Side-chain replacements in a minibinder against a ChrB N-terminal domain-containing protein

The target was a ChrB N-terminal domain-containing protein from Bacillales.

Target sequence: MNWILFVYKIPPKPTKYRAAVWREMKKIGALYLQDGVCLVPDFDDVQLYISALGEKIVSFGGHEYSFHSKAFSEEQNKDLIRQFDEAREKEYEELIPWIQSIMQYFEEEEAWEYSESQIQKIKEEFRKMQRQFQIVSSRDYFETAMGKKLQLMIDQCRKQMNQHF

Starting minibinder sequence: GKEEKREELEELEKQLKKQIKAARKFIEKLKKRVEELKEELKENSDDSDDDDKRKLQRKIAQAKFWIDLLKDDEEEAEEELEEVEEELEKL

This is the structural model for those sequences.
């Protein structure tokens, strides 16, 4: 398996540029080896986004290098994959209570008494939860079993919501 | 003074224009990639494994999410650029 090794440096001022790059690397699920040194899987679509981020860094006066790379051993490769999966699993675990809380609206006796305003709040809560799941799923590069399980739970919740509202 | 501030604003203007151009460039590349993936999904719909179809659908969703991120970047840079250009006109 191939990795992109992304090495970059941001001008010290303004400090907002460093924070912005760090947040974007976190959003794509990059693994920081140290400040300014990251790994992501070397997939074609990841390459496109990494190129966009590289040009953004250059546009505010920084510089970057990207390398196609391989871990020296299969053991190292498996460890890197495990670190990516563990990060996704922690993020998915935070979503489970949220999904369950939305599903409970359809199991409660008061479901027959929800006002139109309450129904719209429940629908909006579902959309927010689904967006958070999509964000985590977009960086679930190795397709964790937990990600597949949560997709099924969300599909079931959507069906119940469409039947009742 | 005013001349130093003008030079700082002009450099920031130049950086923001580069940021907008880069975001637009990669938004278009990703949109093209989304269309390619949709065509691949259509061509494989009759004979493909369910796992192959889900993999293509994930790639499409991922690319759309990255397009959204780049659109946010473009919009923020355009707003900042407008402010910088207004400041330059005051000088």
């Amino acid at each position: 398996m191939n990795w992109i090794l992304f090495v970059y440096k941001i001008p010290p001022k303004p400090t907002k540029y460093r924070a912005a790059v760090w947040r974007e690397m976190k959003k794509i699920g990059a693994l920081y080896l140290q400040d300014g040194v990251c790994l992501v899987p070397d997939f074609d679509d990841v390459q496109l986004y990494i190129s966009a981020l590289g040009e953004k860094i250059v546009s505010f006066g920084g510089h970057e290098y990207s390398f196609h790379s391989k871990a020296f051993s299969e053991e190292q490769n498996k460890d890197l994959i495990r670190q990516f999966d563990e990060a996704r699993e922690k993020e998915y675990e935070e979503l489970i209570p949220w999904i369950q809380s939305i599903m409970q609206y359809f199991e409660e006796e008061e479901a027959w008494e929800y006002s139109e305003s309450q129904i719209q709040k429940i629908k909006e809560e579902f959309r927010k939860m689904q967006r958070q799941f999509q964000i985590v799923s977009s960086r679930d590069y190795f397709e964790t079993a937990m990600g597949k399980k949560l997709q099924l739970m969300i599909d079931q919740c959507r069906k119940q919501m469409n039947q009742h509202f | 003074g005013k001349e130093e501030k003008r030079e700082e604003l002009e450099e920031l203007e130049k950086q923001l224009k580069k940021q907008i151009k880069a975001a637009r460039k990669f938004i278009e590349k990703l949109k093209k990639r989304v269309e390619e993936l949709k065509e691949e999904l259509k061509e494989n719909s009759d004979d493909s494994d369910d796992d192959d179809k889900r993999k293509l659908q994930r790639k499409i969703a991922q690319a759309k999410f990255w397009i959204d991120l780049l659109k946010d970047d473009e919009e923020e840079a355009e707003e900042e650029l407008e402010e910088v250009e207004e400041e330059l006109e005051k000088l």

All structures and binding outcomes described here were predicted by computer rather than measured.

The first trial made the Q15→E mutant, which was expected to bind the target less avidly than the starting design. Q15, in the binder's first helix, had rested against the target's S59 and F60. Glutamate kept the shape but added a negative charge, and the mutant could not be placed reliably on the target. The contacts did not reveal why, and the starting sequence remained the working design.

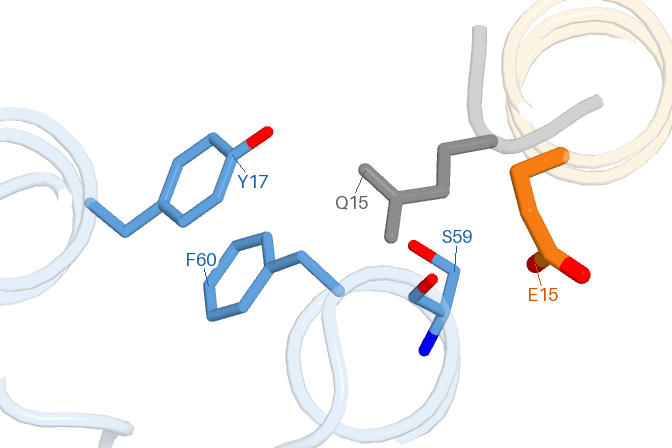
Q15→E beside the target's Y17, S59 and F60, with the old side chain in gray, the new one in orange and target residues in blue. Here and below, any dashes link polar atoms that lie close in one sampled model; the text goes by what most predictions agree on, which may be fewer bonds.

Under E80→Q, predicted affinity held roughly steady. E80, in the binder's second helix, had formed a salt bridge with the target's K16, whereas the neutral glutamine found no lasting partner. Elsewhere, the binder's Q15 gained a hydrogen bond to the target's Y17, and its A22 and W66 settled against the target's E55 and Y141, respectively. Either the bridge mattered little or these gains offset its loss. The replacement was not kept.

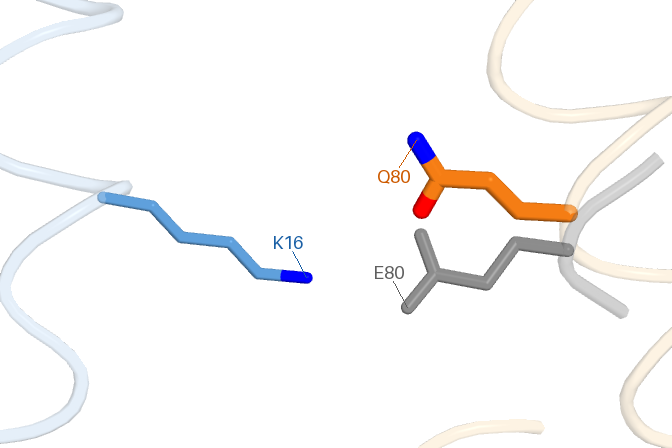
E80→Q, shown with the target's K16.

According to the structural model, F26→K decreased binding. The ring of F26, in the binder's first helix, had lain across the target's S51, A52 and E55. Lysine might in principle have paired with that glutamate, but no dependable arrangement of the complex emerged. A flexible, charged chain was probably a poor substitute for a flat ring on this stretch of target helix, so phenylalanine stayed.

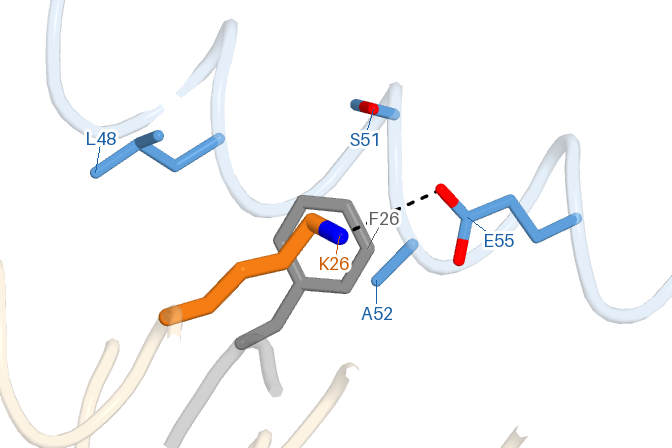
F26→K, shown with the target's L48, S51, A52 and E55.

Next came L70→M, and modelled binding dropped. From the second helix, the binder's L70 had nestled against the target's Y49 and A52; with methionine, the binder's placement became uncertain. Both side chains are hydrophobic, which suggested that shape mattered here, the branched leucine perhaps fitting better than a longer, more mobile chain. Leucine was retained.

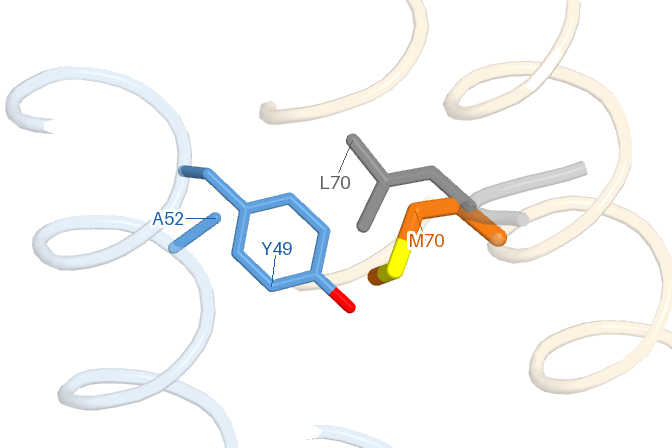
L70→M, shown with the target's Y49 and A52.

The A22→E mutant was predicted to bind less avidly than the working design. A22, in the binder's first helix, had only grazed the target's E55, and the mutant gave no trustworthy model of the complex. Glutamate would have brought extra bulk and a like charge toward E55, either of which could account for the decline. The replacement was discarded.

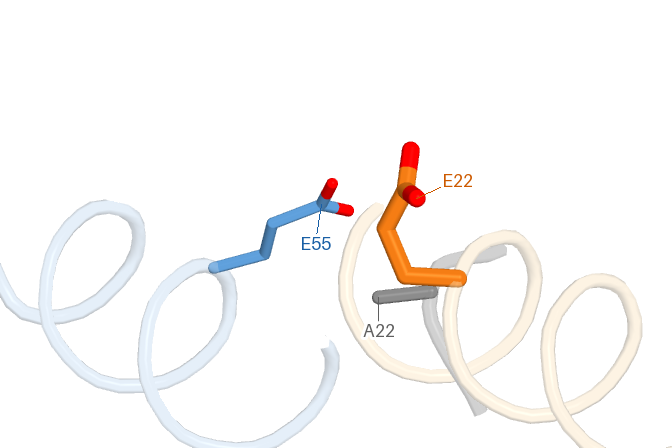
A22→E, shown with the target's E55.

Under Q15→F, computed affinity went down sharply. An aromatic ring might have extended the contact that the binder's glutamine made with the target's S59 and F60, but the model no longer settled on a bound arrangement. Possibly the rigid ring was too bulky for the site. A nearby aromatic residue on the target was thus no guarantee that another would be welcome, and glutamine stayed.

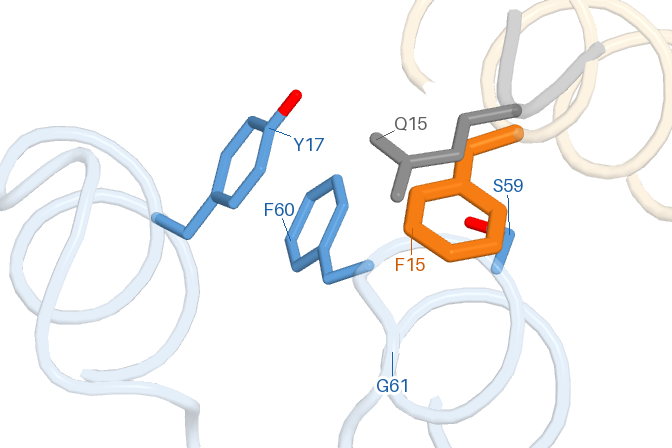
Q15→F, shown with the target's Y17, S59, F60 and G61.

In the structural model, L69→V weakened binding. L69, in the binder's second helix, had leaned on the target's Y49, while the valine mutant could not be positioned with confidence. Valine is shorter and branches close to the backbone, so it may have fallen short of the target or suited the helix less well. The working design was unchanged.

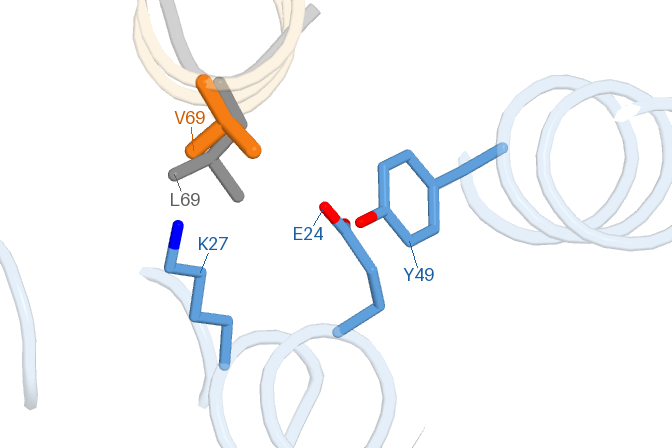
L69→V, shown with the target's E24, K27 and Y49.

With F26→Y, binding rose greatly, per the model. Like the phenylalanine before it, the binder's tyrosine covered the target's S51, A52 and E55, but it also formed a hydrogen bond to E55. The gain plausibly came from keeping the ring's fit while adding a hydroxyl group where a carboxylate could accept a hydrogen bond. This mutant became the working design.

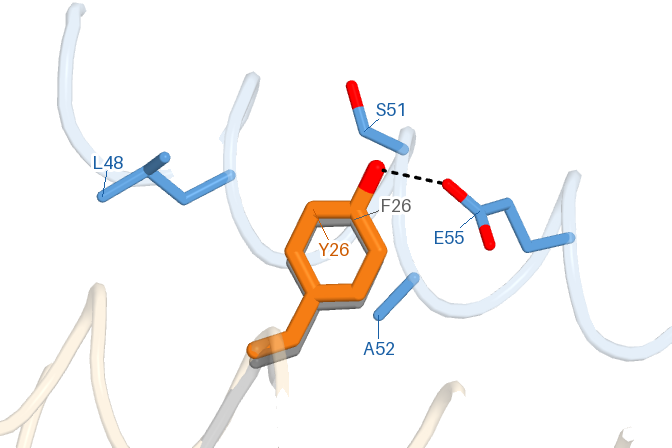
F26→Y, shown with the target's L48, S51, A52 and E55.

The Y26→L mutant was expected to bind far less avidly than this new working design. Leucine had neither the flat face that the binder's tyrosine laid on the target's S51, A52 and E55 nor a group able to hydrogen-bond to E55, and its complex was poorly defined. Together with the lysine result, this implied that the position needed an aromatic ring and that hydrophobicity alone was insufficient. Tyrosine was kept.

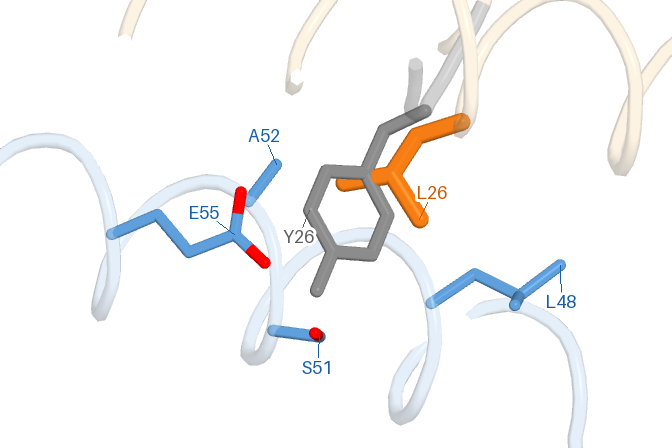
Y26→L, shown with the target's L48, S51, A52 and E55.

Under L30→F, predicted affinity went up. One helical turn beyond Y26, the binder's L30 had touched the target's L48, and phenylalanine reached both L48 and Y49. The binder's Y26 also came to rest on L48, although its L70 lost touch with the target's A52. The larger ring seemed to cover this hydrophobic patch more fully, and F30 joined Y26 in the working design.

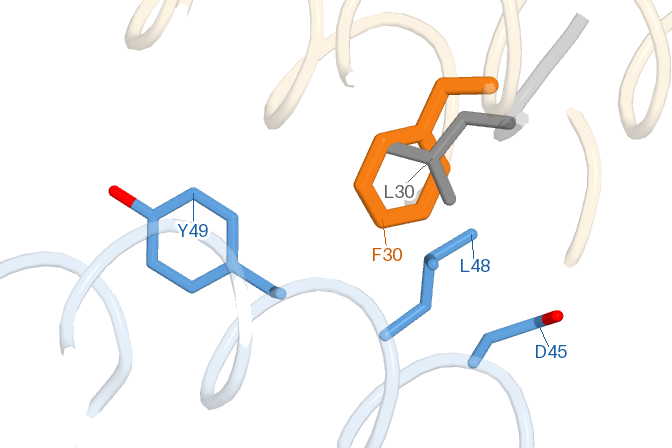
L30→F, shown with the target's D45, L48 and Y49.

According to the structural model, Q15→T left binding essentially unaffected. By this stage the binder's Q15 only brushed the target's S59 and F60. The smaller threonine sat against F60, while elsewhere the binder's F65 lost contact with the target's K27. A compact polar residue was apparently tolerated at position 15 but offered no net advantage, so it was not adopted.

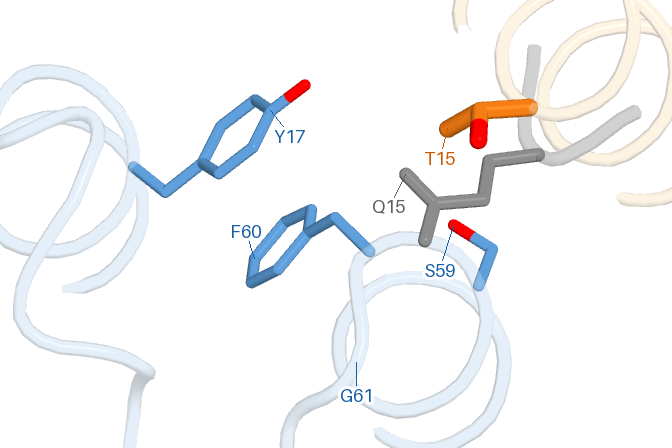
Q15→T, shown with the target's Y17, S59, F60 and G61.

The next trial was F65→Y, and modelled binding rose. F65, in the binder's second helix, had touched the target's K27, I135 and S138, of which tyrosine kept only I135. The binder's L69 also left the target's Y49, and its R54 came near the like-charged K148 of the target. These contacts did not explain the improvement. The hydroxyl may have suited the polar surroundings, but no new hydrogen bond was seen. Y65 was carried into the working design.

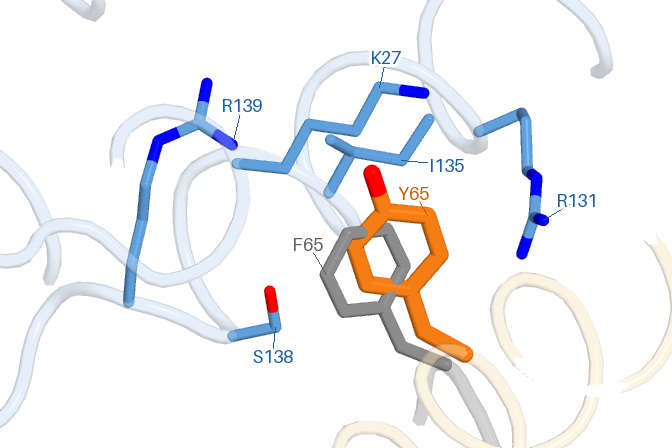
F65→Y, shown with the target's K27, R131, I135, S138 and R139.

The Q15→D mutant was predicted to bind about as well as the working design. The binder's glutamine had lain against the target's F60, whereas the short aspartate just skimmed the target's S59. This argued against negative charge alone as the cause of the earlier glutamate result, although the binder had changed in between. Size may have mattered more, or the later design may have been more forgiving. Glutamine remained.

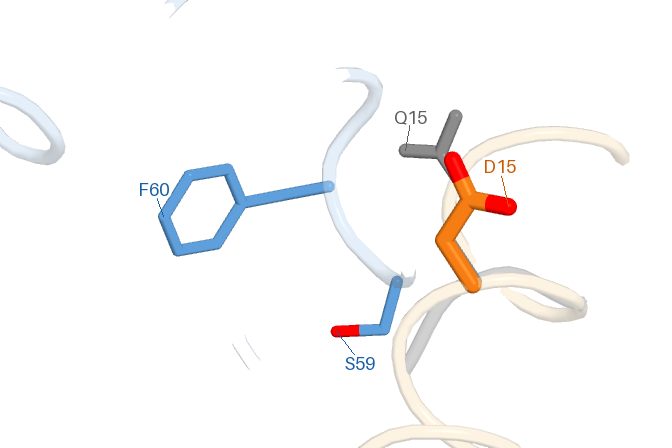
Q15→D, shown with the target's S59 and F60.

Under E75→K, computed affinity stayed about level. Neither glutamate nor lysine at this position in the binder's second helix made a persistent contact with the target, which probably explained why reversing the charge did so little. A salt bridge between the binder's R58 and the target's E143 disappeared without evident cost. The replacement was not carried forward.

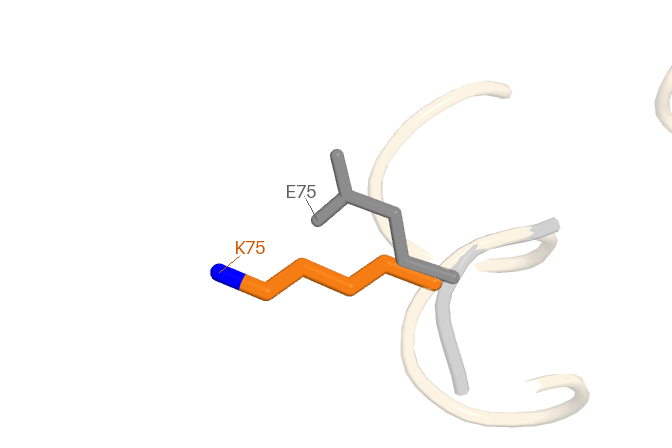
E75→K, with no target residue close enough to be drawn.

In the structural model, D73→S made no real difference to binding. D73, in the binder's second helix, had lain against the target's K56 and formed a salt bridge with it, but had also sat near the target's negatively charged E24. Serine exchanged the bridge for a hydrogen bond to K56 and removed the like-charge pairing, while the binder's R54 no longer lay close to the target's K148. Lost attraction and relieved repulsion may have balanced out. Aspartate was retained.

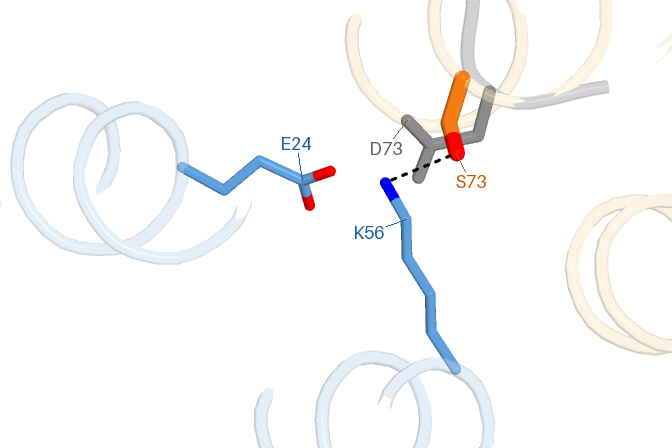
D73→S, shown with the target's E24 and K56.

The best design overall carried F26→Y + L30→F + F65→Y. It was predicted to bind far better than the starting design, with a confidently modelled interface.

Final minibinder sequence: GKEEKREELEELEKQLKKQIKAARKYIEKFKKRVEELKEELKENSDDSDDDDKRKLQRKIAQAKYWIDLLKDDEEEAEEELEEVEEELEKL

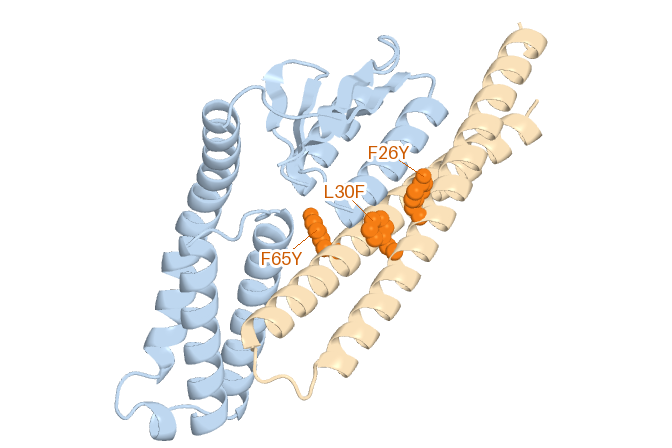
The whole final complex, with the target in pale blue, the binder in pale orange and the side chains that differ from the start as orange spheres.

Against this target, the predictions favored aromatic side chains along the target helix bearing L48, Y49, S51, A52 and E55. Binder position 26 did best with tyrosine, which combined a ring with a hydrogen bond to E55, and position 30 did better with phenylalanine, which spanned L48 and Y49. Tyrosine was also preferred at binder position 65, against the target's I135, for reasons that remained unclear. Leucine was favored at binder positions 69 and 70, which ended up against the target's K27 and Y49, respectively. The binder's W66, never replaced, lay against the target's I28, D45, V46 and Y49.

Polar contacts surrounded this core. The binder's K25, R33 and D68 paired with the target's E55, D45 and R131, respectively, its R54 and R58 paired with the target's E143, and its Q62 hydrogen-bonded to the backbone of the target's S138, though none of these binder positions was varied. Removing the charge at binder position 73 or 80, or reversing it at 75, had little predicted effect, and position 15 accepted glutamine, threonine or aspartate. The predictions argued against lysine or leucine at binder position 26, glutamate at 22, phenylalanine or glutamate at 15, valine at 69 and methionine at 70. Above all, they favored modest extensions of existing hydrophobic contacts, through a larger ring or a well-placed hydroxyl.